# Nanobody substitutions against an archaeal AsnC family regulator

The site on this archaeal AsnC family transcriptional regulator asks a binder to cover nonpolar surface while accommodating charges of both signs. A helix presents isoleucine, alanine and glycine among aspartate and arginine side chains, and a neighbouring strand combines basic residues, hydrophobic residues and accessible backbone. Every structure and outcome here comes from computational prediction, and none was measured in a laboratory.

Target sequence: MDDIDKKIVFLLIKNARLSLQDIADKIGVSKATVGNRLKNLEKNAIIDYKARVDFNLFSMDDVIVGLDIMPEKYIDAIEKISRLEFVIELYLTSGDHVAIARIISDKNEVQDKIAMIGRIDGVRKIYPAFVQKIVK

Starting nanobody: EVQLQESGGGLVQAGGSLRLSCAASGRISNIYFMGWFRQAPGKEREFVAEIDWSTGKIYYADSVKGRFTISRDNAKNTVYLQMNSLKPEDTAVYYCAAFVSNGGYEYYWGQGTQVTVSS

The two are predicted to dock like this:
Amino acid sequence: MDDIDKKIVFLLIKNARLSLQDIADKIGVSKATVGNRLKNLEKNAIIDYKARVDFNLFSMDDVIVGLDIMPEKYIDAIEKISRLEFVIELYLTSGDHVAIARIISDKNEVQDKIAMIGRIDGVRKIYPAFVQKIVK
Amino acid sequence: EVQLQESGGGLVQAGGSLRLSCAASGRISNIYFMGWFRQAPGKEREFVAEIDWSTGKIYYADSVKGRFTISRDNAKNTVYLQMNSLKPEDTAVYYCAAFVSNGGYEYYWGQGTQVTVSS
């Protein structure tokens, strides 16, 4: 991973719909160079491409959830959490929480979704933060 | 600090019925769900049934749908589990559970009551 690869990645995290030519023009390299680098980046470093959505427009809750999980149950609990369809992001973290999830739910079902996570063996406590507005 | 007290467990023949009850006390204003879990020897604790305390919406595990009925008495902060058509695989310790908001969300558990279904 070098400086060209970093430049490509930082353009794409701001606008993933840039053409190869757009990227090439911005970086000052050939379109062929961008194409070759991007193929390798998509294999090794770029996990996926996703839309950022204001779920309030769809009458849904977007909730960032901190998790407190028993150390001896951690691996099994994470696997079970990862299988829940409404969990769209899941991170293993250090700091105040050992994992952070992002969940999307219809507004009248959000408490049930939080309880489903709480039912998982080893999950001790759940700290939801409801997204009110996406500022950036 | 929600305290939960179960009663009603026992020994019953297959096809029989039992009724469990659980009363909540302490800081009960923060209860979101109340219900029942069970744990057979050597197995993980599993969900059985719950009531959303604000809406009254009821949830059942697939394994008990049509046989078990959860109900409540809001005035007494009490939840009941009517268990009909009992099977040997229903044998377990049954735990009353409350999902509580207290600086975060967590389950509080009762002491458990043994249900044994003989063939």
């Amino acid at each position: 991973m070098d400086d060209i690869d970093k430049k490509i990645v930082f353009l794409l995290i701001k606008n993933a719909r840039l053409s190869l030519q757009d990227i090439a023009d911005k970086i000052g390299v050939s379109k062929a160079t961008v194409g070759n680098r991007l193929k390798n980046l998509e294999k090794n470093a770029i996990i996926d491409y996703k839309a950022r959505v204001d779920f309030n427009l769809f009458s849904m809750d977007d909730v960032i959830v901190g998790l407190d999980i028993m150390p001896e149950k951690y691996i099994d609990a994470i696997e079970k959490i990862s299988r829940l369809e409404f969990v769209i992001e899941l991170y293993l973290t250090s700091g105040d929480h050992v994992a952070i999830a992002r969940i999307i739910s219809d507004k009248n079902e959000v408490q049930d979704k939080i309880a489903m996570i709480g039912r998982i063996d080893g999950v001790r406590k759940i700290y939801p933060a409801f997204v009110q507005k996406i500022v950036k | 600090e929600v305290q939960l007290q179960e009663s009603g467990g026992g020994l019953v023949q297959a096809g029989g019925s039992l009724r469990l009850s659980c009363a909540a006390s302490g800081r009960i204003s923060n209860i979101y769900f109340m219900g029942w879990f069970r744990q057979a020897p050597g197995k993980e604790r599993e969900f059985v049934a719950e009531i959303d305390w604000s809406t009254g919406k009821i949830y059942y595990a697939d394994s008990v749908k049509g046989r078990f009925t959860i109900s409540r008495d809001n005035a007494k902060n009490t939840v009941y589990l009517q268990m009909n058509s009992l099977k040997p695989e229903d044998t377990a310790v049954y735990y009353c559970a409350a999902f509580v908001s207290n600086g975060g969300y967590e389950y509080y558990w009762g002491q458990g009551t043994q249900v044994t279904v003989s063939s």

Residues are numbered sequentially along each chain, without an antibody numbering scheme. Each trial makes one substitution in the nanobody and is compared with the current lead, initially the starting design.

## 1. F33I

Binder F33, in CDR1, rests against Q111, D112 and A115 of the target helix. Replacing it with isoleucine is predicted to leave binding about the same, so F33 stays. The smaller side chain only grazes those three residues, suggesting that close aromatic packing here contributes little.

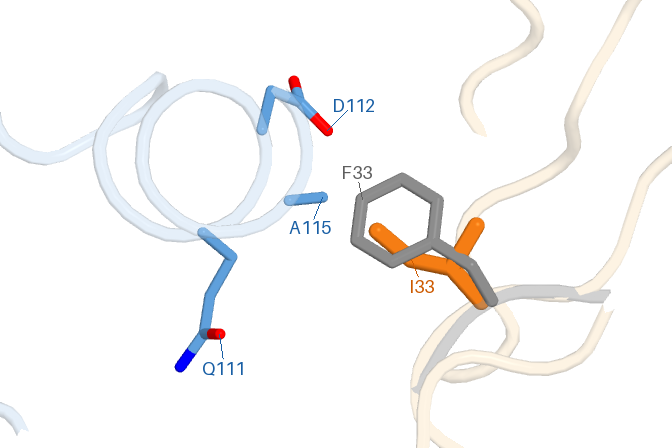
F33I beside target Q111, D112 and A115, with the old side chain in gray, the new one in orange and target residues in blue. Each close-up shows one of several predicted models, with close polar atoms joined by dashes; the text counts only contacts that most of the models share.

## 2. E106Y

In CDR3, binder E106 lies against target K125 and forms a salt bridge with it. Tyrosine in its place is predicted to impair binding severely and is not kept. The variant cannot be placed reliably on the target, so its contacts are unknown. Losing the charge pair and adding a bulky ring are both plausible causes.

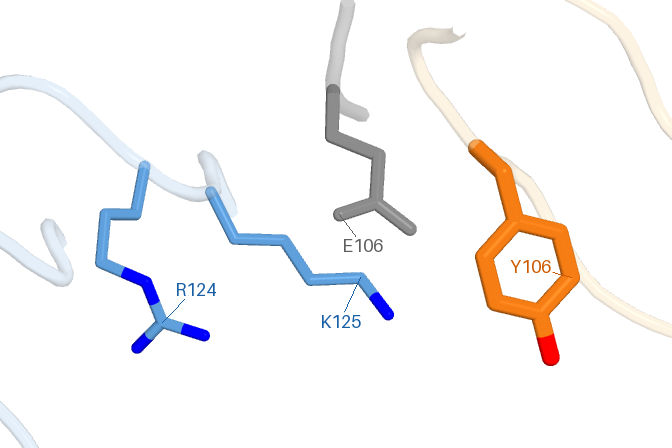
E106Y, with the variant laid onto the earlier design's pose, near target R124 and K125.

## 3. Y32R

Binder Y32, in CDR1, sits against target Q111. Arginine here is predicted to improve binding, and Y32R enters the current lead. The arginine makes only faint contact with Q111, so the contacts do not explain the gain.

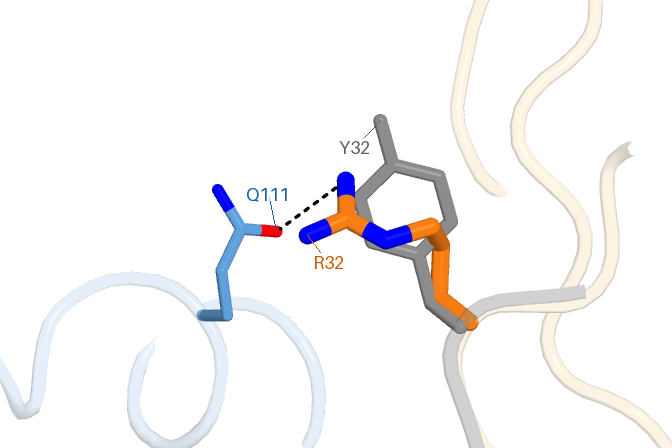
Y32R next to target Q111.

## 4. F33H

Histidine replaces binder F33, which in the current lead contacts target Q111 and A115. Predicted binding is essentially unchanged, and F33 remains. The histidine brushes target D112, A115 and R119. Target D112 gains a salt bridge from binder K57 and a hydrogen bond from binder Y59, but also comes near the like charge of binder D52. These shifts may offset one another.

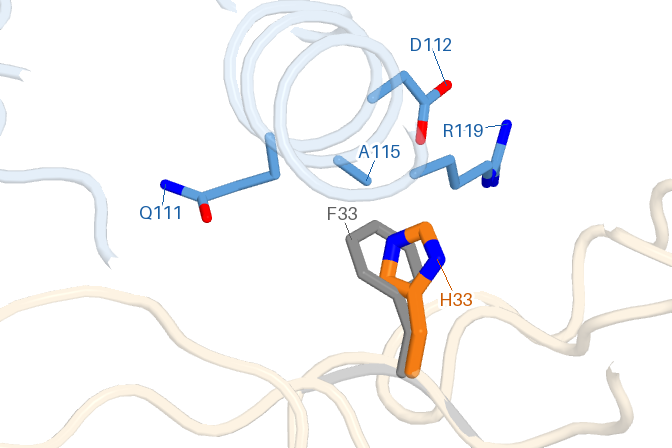
F33H with target Q111, D112, A115 and R119.

## 5. Y59V

Binder Y59, in CDR2, leans on target D112. Shortening it to valine has no clear effect on predicted binding, and the tyrosine is retained. Valine makes no lasting contact with the target, while binder K57 forms a salt bridge with D112 that may compensate.

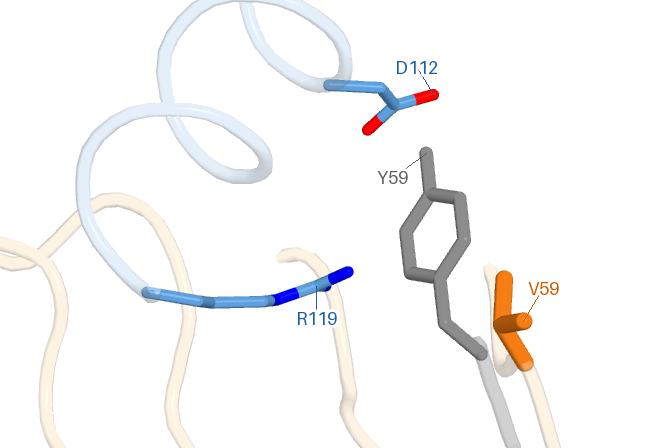
Y59V near target D112 and R119.

## 6. E106Q

Glutamine replaces binder E106, the salt bridge partner of target K125, preserving its size but removing its charge. The substitution is predicted to impair binding, so E106 stays. The glutamine only skims target R124 and K125, and neighbouring binder Y105 loses a hydrogen bond to target Q111 and its contact with I114. Since both neutral replacements fare worse, a negative charge probably helps seat CDR3 on this basic strand.

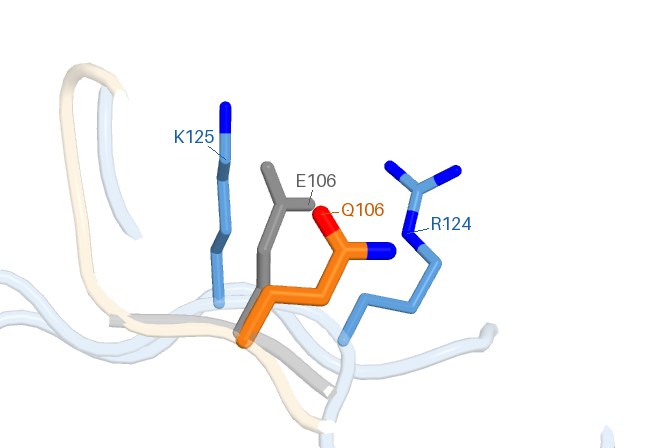
E106Q beside target R124 and K125.

## 7. S101Y

Binder S101, in CDR3, has no stable contact with the target. A tyrosine here is predicted to improve binding and is carried forward. It also lacks a stable contact. Elsewhere, binder Y105 loses its hydrogen bond to target Q111 and its contact with I114, and binder E50 approaches the like charge of target D112. None of this accounts for the gain, though an effect on loop shape is possible.

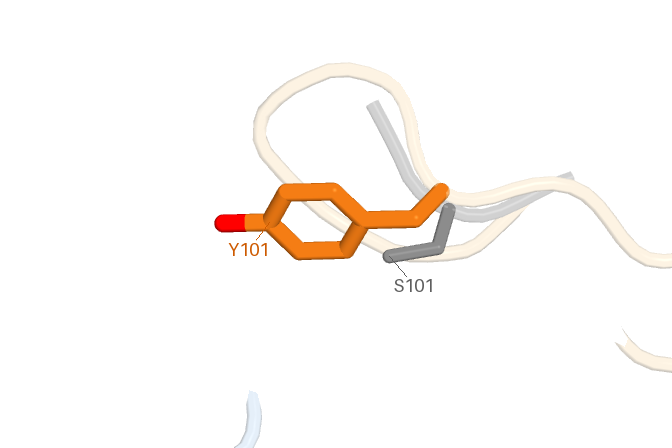
S101Y, with no target residue close enough to be drawn.

## 8. G104Y

Binder G104, in CDR3, lightly touches K125, I126 and Y127 of the target strand. With tyrosine at this position, binding is predicted to improve, and G104Y joins the current lead. The new ring lies against target K125 and Y127, probably covering aliphatic and aromatic surface that glycine leaves open.

The interface also shifts. Target K125 loses its salt bridge with binder E106 and its hydrogen bond with the backbone of binder N102, so neither is indispensable in this setting. Binder E50 moves away from target D112, while binder E44 nears the acidic target residues D76 and D121, touching the latter.

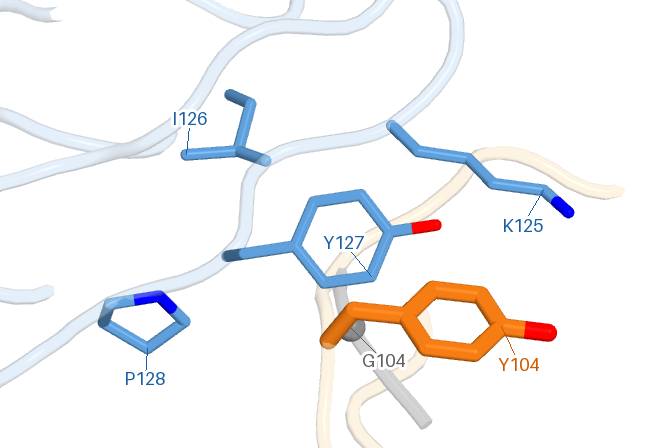
G104Y with target K125, I126, Y127 and P128.

## 9. R32Q

Binder R32, which now rests against target Q111, is exchanged for glutamine. Binding is predicted to hold steady, and R32 is kept. Glutamine makes only marginal contact with Q111. Its similar performance suggests that positive charge is not the source of the earlier gain.

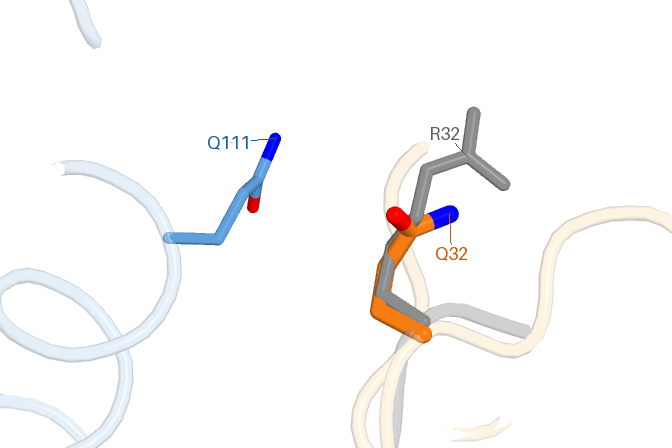
R32Q next to target Q111.

## 10. K57R

In CDR2, binder K57 forms a salt bridge with target D112. Arginine makes no appreciable difference to predicted binding, so lysine stays. The salt bridge persists, and either cation appears able to serve.

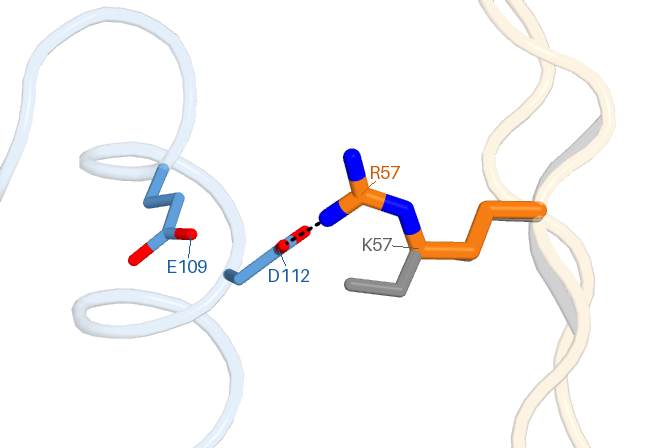
K57R near target E109 and D112.

## 11. Y59E

Binder Y59 now both touches and hydrogen bonds to target D112. Glutamate in its place is predicted to bind comparably and is not adopted. It makes no steady target contact, which may spare it repulsion from D112. Possibly offsetting the lost bond, binder Y107 gains contact with target A115 and a hydrogen bond to R119, and binder E44 withdraws from target D76 and D121.

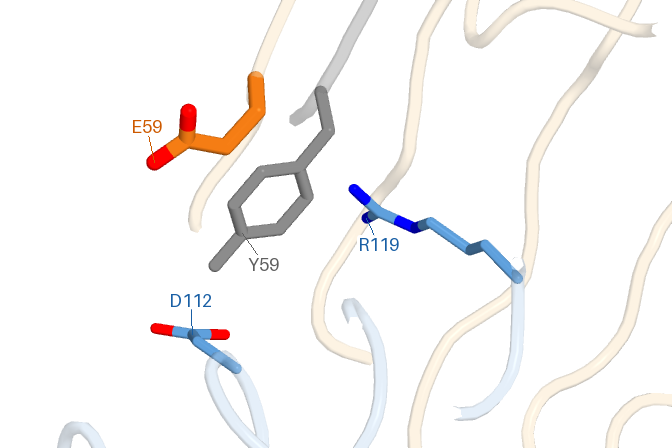
Y59E near target D112 and R119.

## 12. F33L

Leucine replaces binder F33, which covers target Q111, D112 and A115. The prediction is again for little change, leaving F33 in place. Leucine keeps the contacts with Q111 and A115, binder D52 gains a hydrogen bond to Q111, and binder E44 stops touching target D121. With isoleucine, histidine and leucine all tolerated, the position seems not to depend on phenylalanine's particular shape.

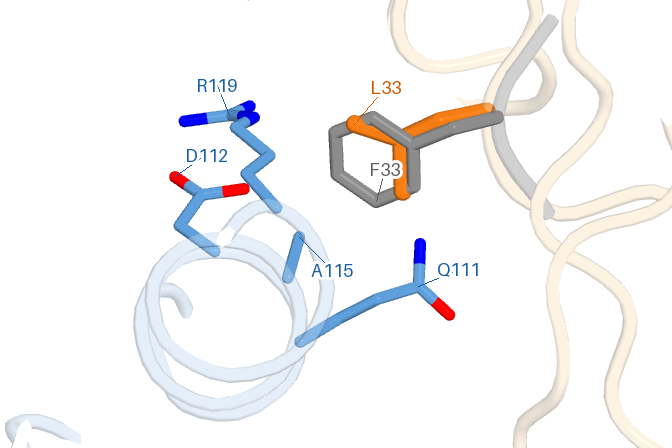
F33L with target Q111, D112, A115 and R119.

## 13. R32S

Binder R32, lying against target Q111, is cut back to serine. Predicted binding is neither clearly improved nor impaired, and arginine remains. Serine scarcely reaches Q111. Three quite different polar residues thus perform alike, so the original gain may owe more to removing tyrosine than to its replacement.

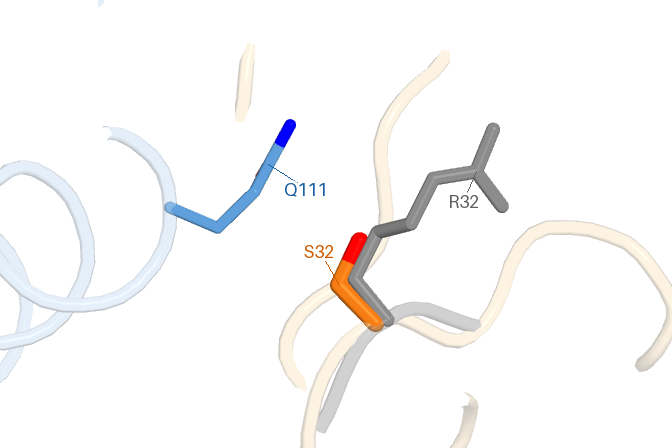
R32S next to target Q111.

## 14. Y59K

Lysine replaces binder Y59, which contacts and hydrogen bonds to target D112. Binding is predicted to stay level, and Y59 is retained. The lysine forms a salt bridge with D112, while binder Y107 and E44 shift just as they do with Y59E. Opposite charges and valine all give similar outcomes, so side chain identity here appears to matter little.

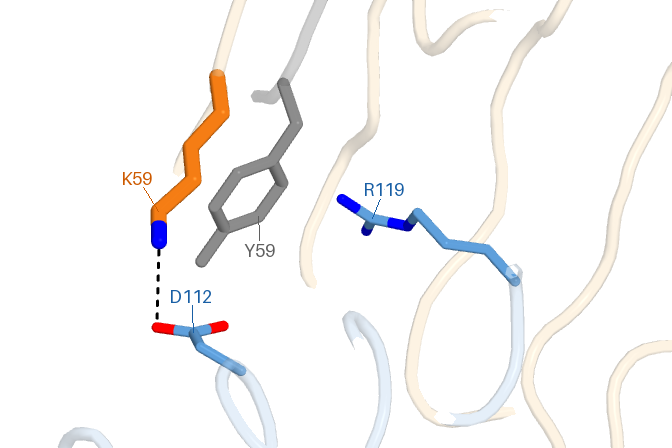
Y59K near target D112 and R119.

## 15. D52N

Binder D52, in CDR2, holds its negative charge close to that of target D112. Asparagine is predicted to improve binding, and D52N is carried forward. The amide hydrogen bonds to D112. The likely reason is that a side chain of nearly the same shape turns a repulsion into an attraction.

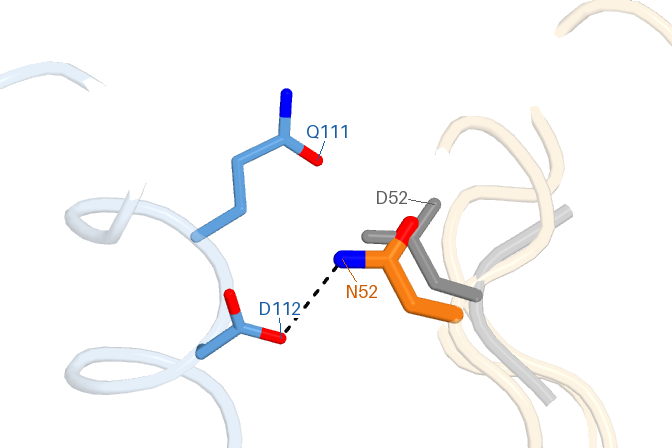
D52N beside target Q111 and D112.

## The final design

The best design combines Y32R, S101Y, G104Y and D52N. It is predicted to improve binding greatly over the starting nanobody, and its interface is modelled with confidence.

Final nanobody: EVQLQESGGGLVQAGGSLRLSCAASGRISNIRFMGWFRQAPGKEREFVAEINWSTGKIYYADSVKGRFTISRDNAKNTVYLQMNSLKPEDTAVYYCAAFVYNGYYEYYWGQGTQVTVSS

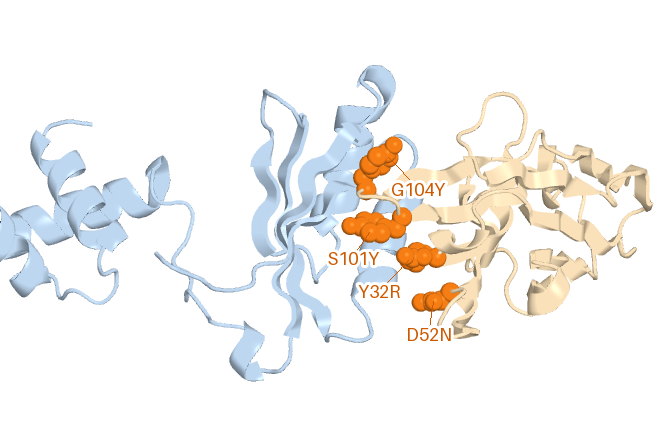
The whole final complex, with the target in pale blue, the binder in pale orange and side chains that differ from the start as orange spheres.

## What the target wants from a binder

The predictions favor an aromatic CDR3 spanning the target's helix and strand. Binder Y104 covers target K125 and Y127, and binder Y101 reaches target P128 in the final model. Binder F99 contacts target I114, A115 and G118, and binder Y107 also meets G118. Binder Y105 lies against target I114 and P128 and makes a backbone hydrogen bond with I126.

On the framework side, binder F37 and F47 rest against target R119, which forms a salt bridge with binder E50. Binder E44 pairs with target K80, though it remains near the acidic D76 and D121. These four binder positions, like 99, 105 and 107, were not varied, so their importance is inferred from contacts alone.

Among the polar positions, the predictions favor a neutral hydrogen bond donor at binder 52, facing target D112. They also favor glutamate at binder 106, beside target K125, although it was tested only before G104Y displaced its salt bridge. Binder 32 does well with polar, nonaromatic side chains, 33 and 59 tolerate varied replacements, and 57 accepts lysine or arginine. The predictions argue against an acid at 52, tyrosine at 32, leaving 101 and 104 as serine and glycine, and glutamine or especially tyrosine at 106.